The target is a PadR family transcriptional regulator from an unclassified Rhodococcus.

Target sequence: MVSRSASETRSGDVAIPGPVVSTAQARIGKFWSLTTSQVYRELAAMERQGLIEAGEKGPRDRKPYLLTEAGRTAFAEWIDREPGDENIRHPLLLTVAFGDHLSPERLASMLAEHRRRHEEQLAAYEQQAAADILPPHAAATLDFGILYERAVLEWFDRVRDRLEPGPVSAADRTT

Starting minibinder: SLLEAYLQIFPMLASQVLNDDDDDDEENEFGLTKIKIILKMFFHMMNEVAEANGEPPIVEFDDDDQ

Predicted complex (target, then binder):
Amino acid sequence: MVSRSASETRSGDVAIPGPVVSTAQARIGKFWSLTTSQVYRELAAMERQGLIEAGEKGPRDRKPYLLTEAGRTAFAEWIDREPGDENIRHPLLLTVAFGDHLSPERLASMLAEHRRRHEEQLAAYEQQAAADILPPHAAATLDFGILYERAVLEWFDRVRDRLEPGPVSAADRTT
Amino acid sequence: SLLEAYLQIFPMLASQVLNDDDDDDEENEFGLTKIKIILKMFFHMMNEVAEANGEPPIVEFDDDDQ
Repeated sequence: MVSRSASETRSGDVAIPGPVVSTAQARIGKFWSLTTSQVYRELAAMERQGLIEAGEKGPRDRKPYLLTEAGRTAFAEWIDREPGDENIRHPLLLTVAFGDHLSPERLASMLAEHRRRHEEQLAAYEQQAAADILPPHAAATLDFGILYERAVLEWFDRVRDRLEPGPVSAADRTT
Repeated sequence: SLLEAYLQIFPMLASQVLNDDDDDDEENEFGLTKIKIILKMFFHMMNEVAEANGEPPIVEFDDDDQ
């Protein structure tokens, strides 16, 4: 009785459940460190807890889920909690802090590769911000991403300047 | 689109959950594992997209990827 099945191939500006869900899973799948079986185990647990309702499987064994009122309440209660302490997690900081253990060529190569990744991320955020007027909470979150990436890129420039050849070449470092 | 905007920010938000020191399978004081929290966030965001598009708030998961 639910809406369009995930197997439908319609597309356009309107969000269509099938292609939309597959695209979302593909894009965040790289971020999931857990197996598909763990995801399904958690979905089953959420269903047993009454947080979601499962519908009948459609073609290709796609299973629809609906968030219940209890699920909405559980999320609202969780998000109302006090946020934890902030932690900076930037693995490249270890590489830079102990960079004299690497050859200059290897360190420069790592820095250049990671700088490019951040440039690409910033461009993606800026393109999204220019494309649409977003709801305020989404816009504020995207703003953080943009400011964060800009700060990281400035840091890369400062690292390059500090690690340029010769301790007496300070004039190039300060401009 | 709103969908694309949420897809851009979701990894950033999910990383805030995964950067906790807790084990992936540990339940917090609300009985929630990290994956349950990420799934709840995903459901919430997809519901907002569906509402903006005048569509029912249904999320489907693809079983063929097992």

All structures and changes in binding described here are computed predictions, not measurements.

Round 1 tests N53R + I58M. Binder Asn53, in helix 2, has no stable target contact, while loop residue Ile58 rests on target Pro64. Versus the starting design, the pair is predicted to be equivalent. Arg53 only grazes target Val20, and Met58 spreads over target Val14, Pro64 and Leu66. The wider contact brings no evident benefit, and the starting design remains the incumbent.

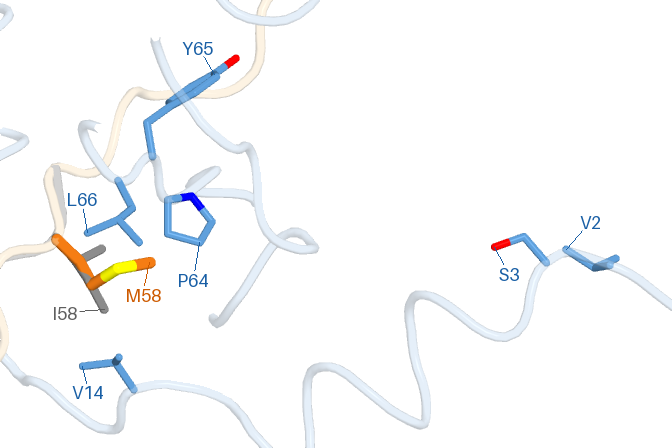
I58M near target Val14, Pro64 and Leu66, with the old side chain in gray, the new one in orange and target residues in blue. The close-ups each come from a single predicted structure, whose polar contacts are dashed; a bond that most other predictions lack is treated as absent in the text.

Round 2 tests E4I + F42V. Binder Glu4, in helix 1, forms a salt bridge with target Arg27, and Phe42, in helix 2, lies against target Ala24 and Ile28. Checked in silico, this looks like a large downgrade, and it is discarded. No reliable bound arrangement emerges, so new contacts cannot be assigned. Valine may be too small to replace the ring, but the loss of charge at position 4 could also contribute.

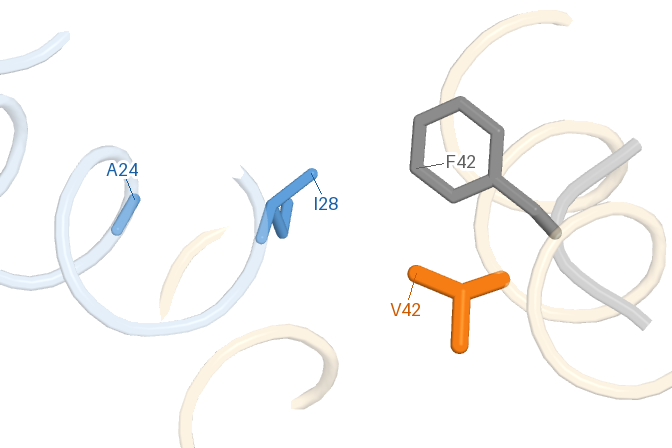
F42V with target Ala24 and Ile28.

Round 3 tests P11D. Binder Pro11 sits within helix 1 and only brushes target Phe31. Carrying P11D, the binder is predicted to bind better and becomes the incumbent. Asp11 forms a salt bridge with target Arg27, and neighboring binder Met12 gains contact with target Tyr125. The charge may help, but so may simply removing proline, which lacks the backbone NH needed for regular helical hydrogen bonding.

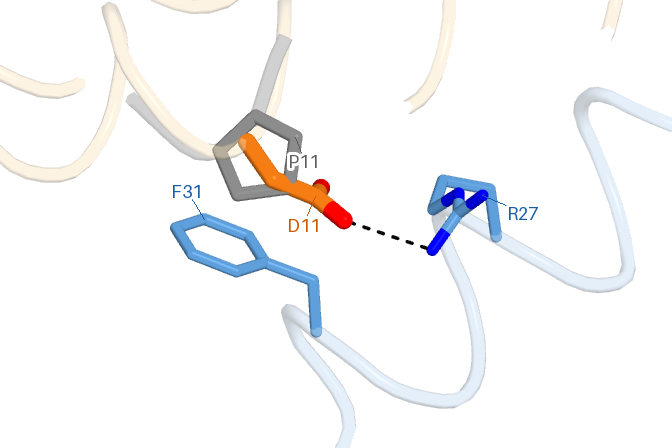
P11D with target Arg27 and Phe31.

Round 4 tests E4D + K40L. Binder Glu4 now only skims target Gln128, while Lys40, in helix 2, leans on target Phe75. Against the incumbent, predicted binding is far stronger, and both mutations are kept. Asp4 remains marginal, whereas Leu40 fits against target Met46, Gly71 and Phe75. Replacing a charge with a hydrocarbon side chain on this nonpolar patch is the likelier explanation, although the mutations are not tested separately.

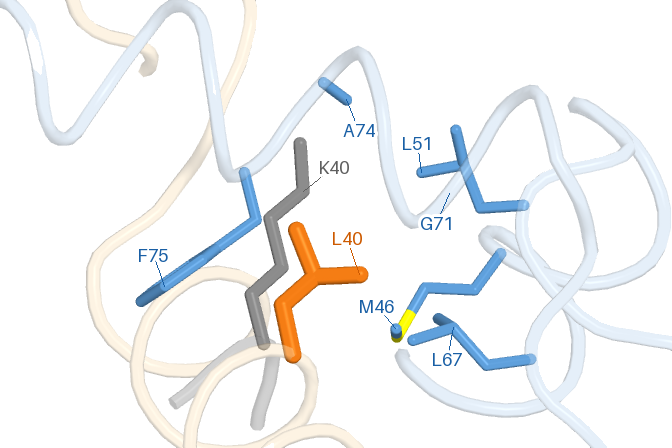
K40L with target Met46, Gly71 and Phe75.

Round 5 tests F61Y. Binder Phe61, on the short strand, nestles against target Gln25, Leu43 and Tyr65 and makes a backbone hydrogen bond with target Lys63. In silico, this looks like a downgrade, and it is dropped. The binder shifts, Tyr61 merely grazes target Ala54, and binder Val59 loses its backbone pairing with target Tyr65. The site probably cannot accommodate the added hydroxyl.

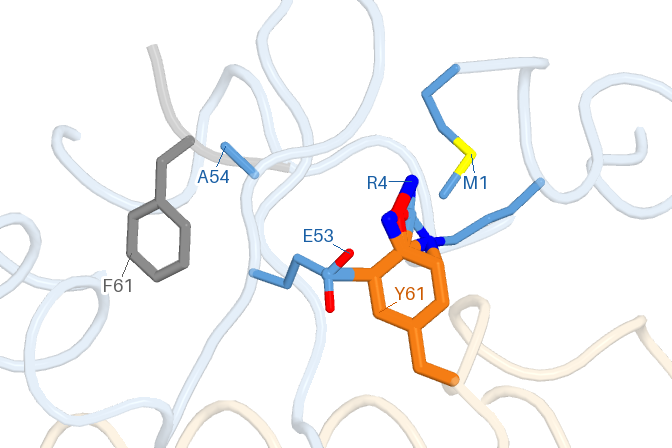
F61Y near target Glu53 and Ala54, with the old binder laid onto the new pose.

Round 6 tests I38Q + G54A. Binder Ile38, in helix 2, contacts target Ile28, and loop residue Gly54 lightly touches target Arg10. With both mutations, the binder is predicted to bind like the incumbent, which stays. Gln38 lies against target Trp32, and Ala54 has no lasting contact. Binder Phe42 and Phe61 pick up target Ile28, perhaps compensating for the lost isoleucine.

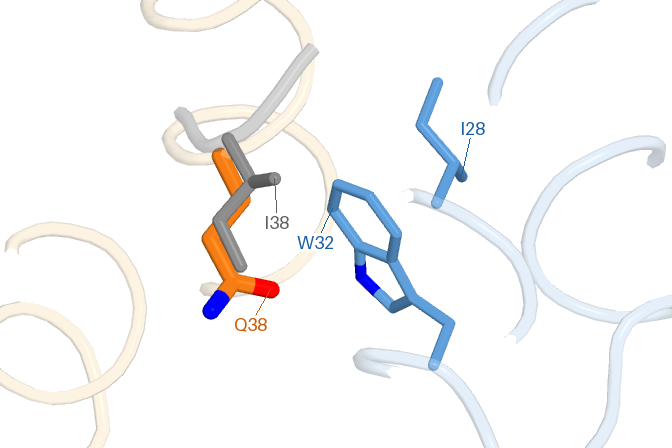
I38Q with target Ile28 and Trp32.

Round 7 tests L2M + L3Q + L7M in helix 1. Binder Leu2 rests on target Ile133 and Leu3 on target Val20, while Leu7 has no steady partner. Compared with the incumbent, the set is predicted to be equivalent and is not kept. Met2 and Gln3 retain the same partners, and Met7 reaches target Arg27. This end of the helix appears tolerant of flexible side chains.

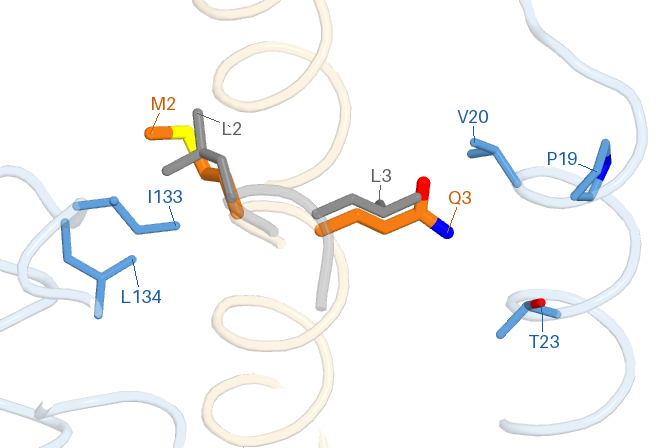
L2M and L3Q with target Val20, Ile133 and Leu134.

Round 8 tests D4E + K36Q. Binder Asp4 just reaches target Gln128, and Lys36, in helix 2, runs along target Glu42 and Met46. Computationally, this looks like a wash, and the incumbent stands. Glu4 forms a salt bridge with target Arg27, and Gln36 hydrogen-bonds to target Glu42. That glutamate can return without evident cost supports Leu40 as the main source of the round 4 gain.

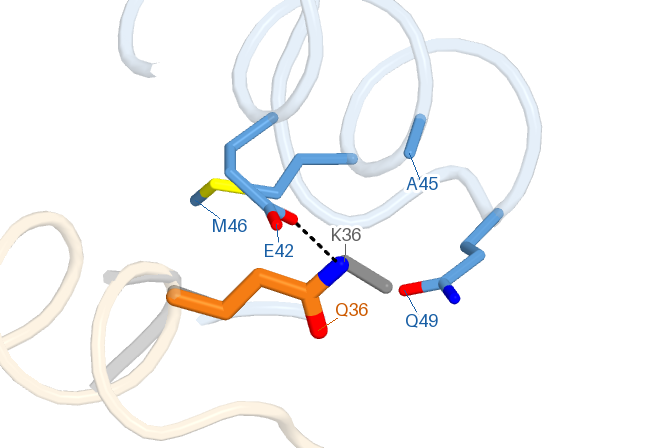
K36Q with target Glu42, Met46 and Gln49.

Round 9 tests L2F + E60Q + D62F. Binder Leu2 contacts target Ile133. On the strand, Glu60 and Asp62 form salt bridges with target Arg62, and Asp62 also makes a backbone hydrogen bond to target Tyr40. So mutated, the binder is predicted to match the incumbent, which is retained. Phe2 meets target Leu134 and Pro135, Gln60 stays on target Val21 and Pro64, and Phe62 covers target Val21, Gln25 and Arg62. Added packing may offset the lost salt bridges.

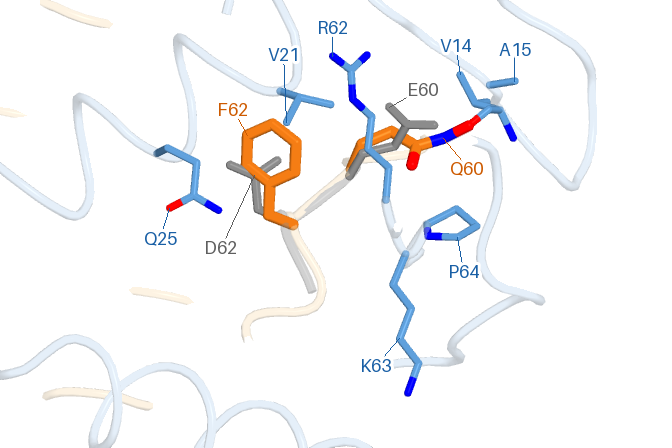
E60Q and D62F with target Val21, Gln25, Arg62 and Pro64.

Round 10 tests S15K + D20E + H44L. Binder Ser15, in helix 1, touches target Trp32, loop residue Asp20 grazes target Arg89, and His44, in helix 2, sits against target Phe75. Relative to the incumbent, predicted binding is stronger, and all three are carried forward. Lys15 only brushes target Phe31, Glu20 forms a salt bridge with target Arg81, and Leu44 contacts target Leu67, Arg72 and Phe75. Both the salt bridge and the fuller nonpolar coverage are plausible contributors.

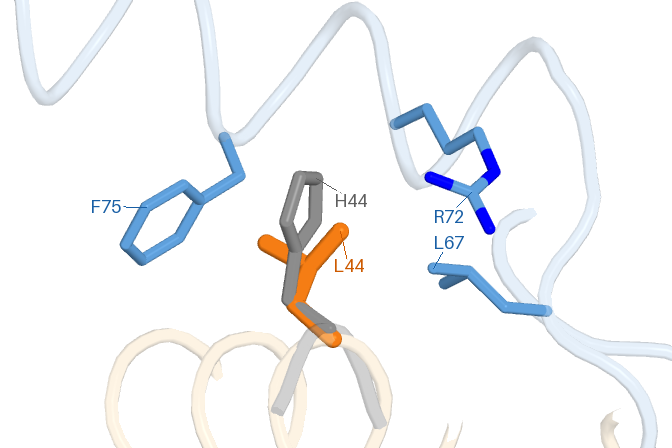
H44L with target Leu67, Arg72 and Phe75.

Round 11 tests E27L + K36E. Binder Glu27, in a loop, has no stable contact, while Lys36 lies along target Glu42 and Met46 and hydrogen-bonds to target Gln49. In the model, this looks neutral, and neither mutation is adopted. Leu27 also finds no partner. Glu36 keeps the target Met46 and Gln49 contacts but puts a like charge near target Glu42, suggesting that charge matters little here.

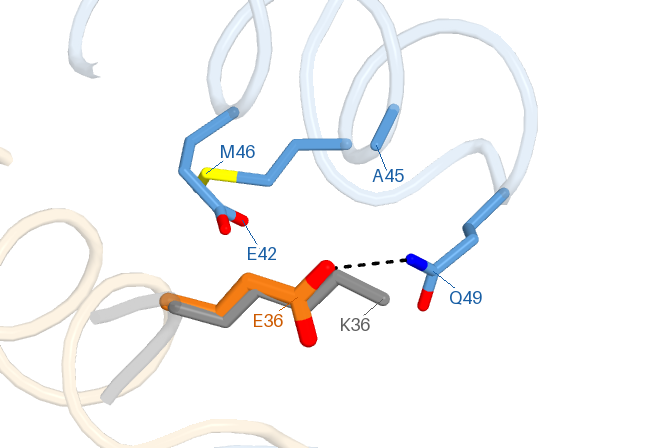
K36E with target Glu42, Met46 and Gln49.

Round 12 tests L2V + Q8S + I37Y. In binder helix 1, Leu2 touches target Ile133, and Gln8 hydrogen-bonds to target Gln121 while resting on target Tyr125. Ile37, in helix 2, contacts target Trp78. Carrying these mutations, the binder is predicted to bind worse, and they are rejected. Val2 moves to target Asp132, Ser8 trades its hydrogen bond for one with target Gln128, and Tyr37 stays on target Trp78. Binder Tyr6 and Ile9 lose target Leu134, so the shorter side chains may unseat helix 1, though Tyr37 could share responsibility.

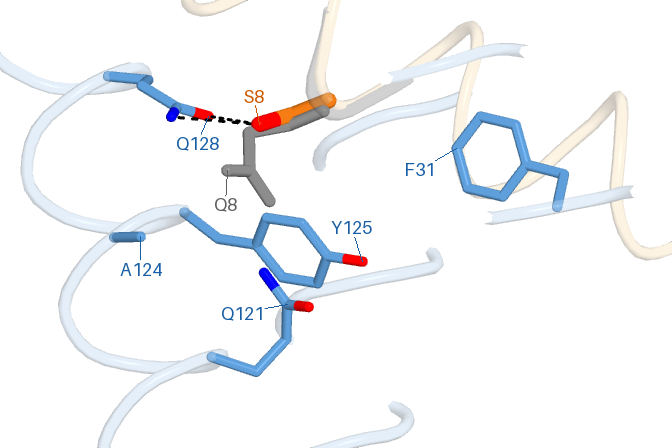
Q8S with target Gln121, Tyr125 and Gln128.

Round 13 tests D11Q + D22G + K36E. Binder Asp11 now lies against target Phe31, loop residue Asp22 has no steady contact, and Lys36 still meets target Glu42, Met46 and Gln49. Versus the incumbent, predicted binding is stronger, and this design takes over. Gln11 stays on target Phe31, Gly22 has no partner, and Glu36 behaves as in round 11. Elsewhere, binder Asp4 gains a salt bridge with target Arg27, and Asp25 no longer sits near the like-charged target Glu42. A neutral residue may suit the aromatic neighbor of position 11, but the contacts do not single out a cause.

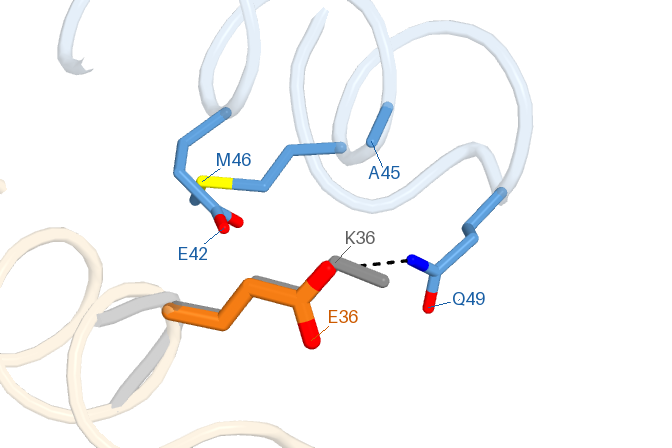
K36E with target Glu42, Ala45, Met46 and Gln49.

Round 14 tests Y6M + F10W + P57Y. In binder helix 1, Tyr6 covers target Leu134, Pro135 and Ala138, and Phe10 contacts target Ile28 and Trp32. Loop residue Pro57 skims target Tyr65 and Leu66. Checked in silico, the set looks like a downgrade and is discarded. Met6 only grazes target Ala138, Trp10 keeps target Ile28 but loses Trp32, and Tyr57 remains marginal. Poorer aromatic packing along helix 1 is a likely cause.

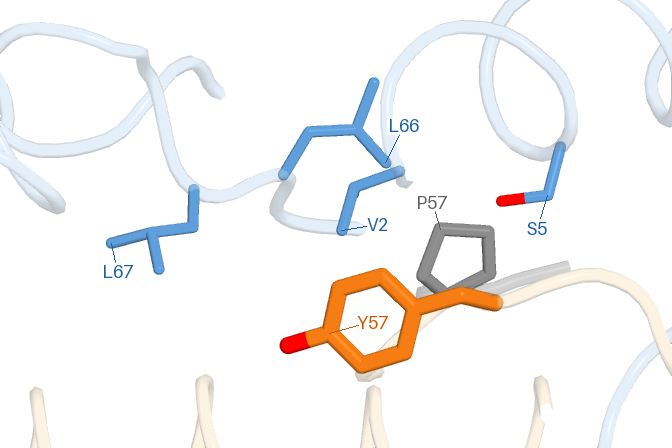
P57Y with target Leu66 and Leu67.

Round 15 tests L40Y + I58R + D63A. Binder Leu40 sits against target Met46, Gly71 and Phe75. In the loops, Ile58 contacts target Pro17, Pro64 and Leu66, and Asp63 touches target Asp61. With these mutations, the binder is predicted to bind worse than the incumbent, which stays. Tyr40 adds hydrogen bonds to the backbone of target Gly71 and Arg72, but binder Leu44 loses target Arg72. Arg58 retains only target Leu66, and Ala63 makes a backbone hydrogen bond with target Asp61. The lost packing may outweigh the new polar contacts.

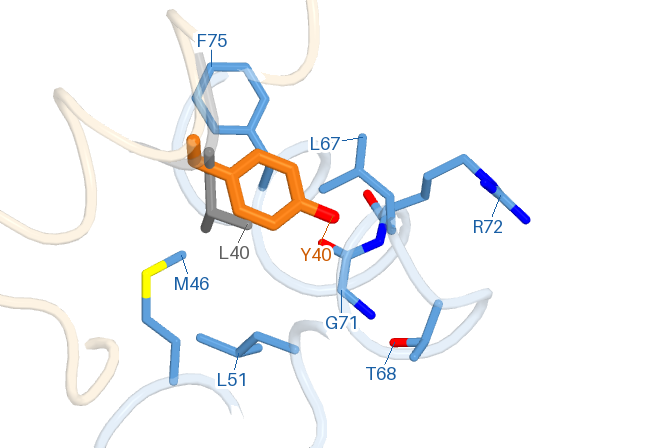
L40Y with target Met46, Leu67, Gly71, Arg72 and Phe75.

Round 16 tests A14L. Binder Ala14, in helix 1, only brushes target Trp32. Against the incumbent, A14L is predicted to be equivalent and is not kept. Leu14 reaches target Phe31 and Trp32, but binder Asp4 loses its salt bridge with target Arg27, and the two effects may cancel.

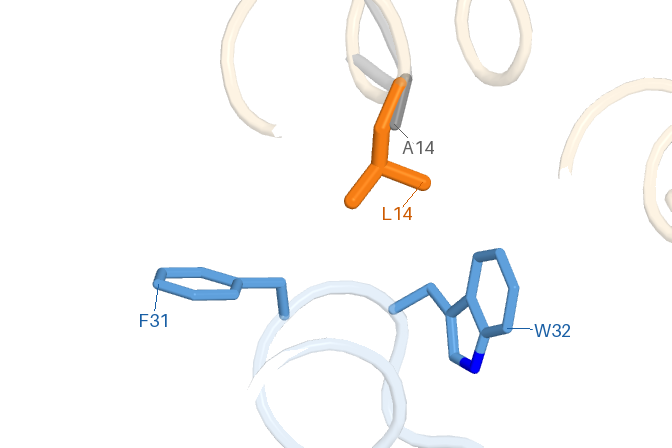
A14L with target Phe31 and Trp32.

Round 17 tests I58F. Binder Ile58, just before the strand, lies on target Pro17, Pro64 and Leu66. In silico, this looks like a wash, leaving the incumbent in place. Phe58 keeps target Pro64 and Leu66 but loses Pro17. Together with the methionine of round 1, this suggests that the site accepts varied nonpolar shapes.

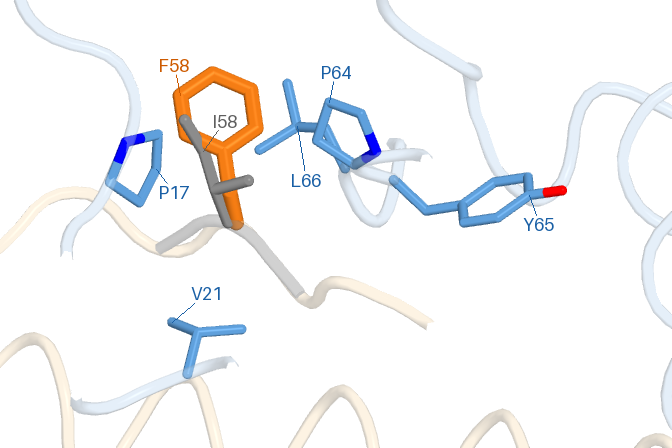
I58F with target Pro17, Pro64 and Leu66.

Round 18 tests E51K. Binder Glu51, in helix 2, has no stable target contact. Carrying E51K, the binder is predicted to bind like the incumbent, and the mutation is dropped. Lys51 has no partner either, which probably explains why reversing the charge matters so little.

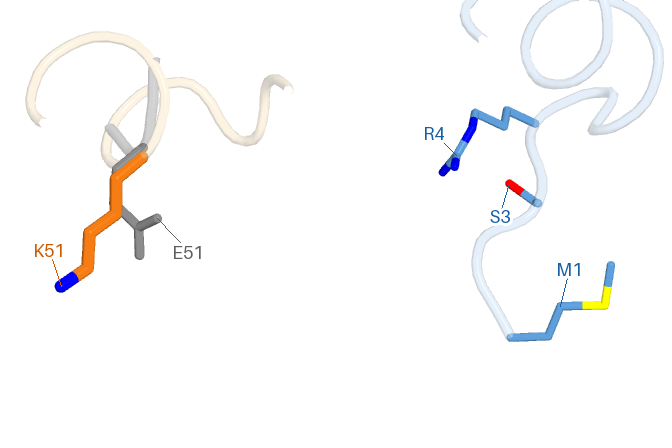
E51K with target Met1, Ser3 and Arg4.

The best design overall is that of round 13, carrying E4D + P11Q + S15K + D20E + D22G + K36E + K40L + H44L. It is predicted to bind far better than the starting design, with a confidently modelled interface.

Final minibinder: SLLDAYLQIFQMLAKQVLNEDGDDDEENEFGLTKIEIILLMFFLMMNEVAEANGEPPIVEFDDDDQ

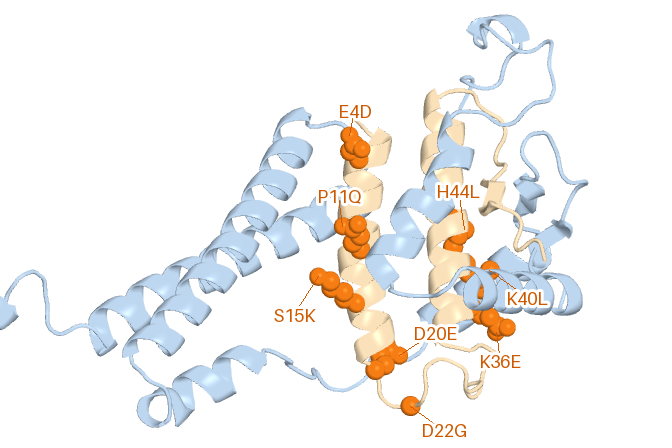
The final complex, with the target in pale blue, the binder in pale orange and side chains that differ from the start as orange spheres.

The predictions favor a largely nonpolar interface carried by two helices and a short strand. In binder helix 2, they favor leucines at 40 and 44 against target Phe75, alongside Phe42 on target Ala24 and Ile28 and Phe43 on target Leu43, Ile52, Tyr65 and Leu67. In helix 1, they favor keeping aromatic Tyr6 and Phe10, nonpolar Ile9 and Met12, and Gln8 within reach of target Gln121, with a polar residue instead of proline at 11. On the strand, they favor phenylalanine at 61 and backbone pairing of binder Val59 and Phe61 with target Tyr65 and Lys63, preceded by a nonpolar residue at 58. Acidic binder residues at 4 and 20 can pair with target Arg27 and Arg81, while positions 36 and 51 tolerate either charge.

The clearest things to avoid are proline at binder position 11 and tyrosine at 61. On the weaker evidence of combined mutations, the predictions also disfavor shrinking residues 6, 8 or 42, enlarging residue 10, and placing lysine or tyrosine at 40 or arginine at 58. Extra contacts alone often leave predicted binding unchanged.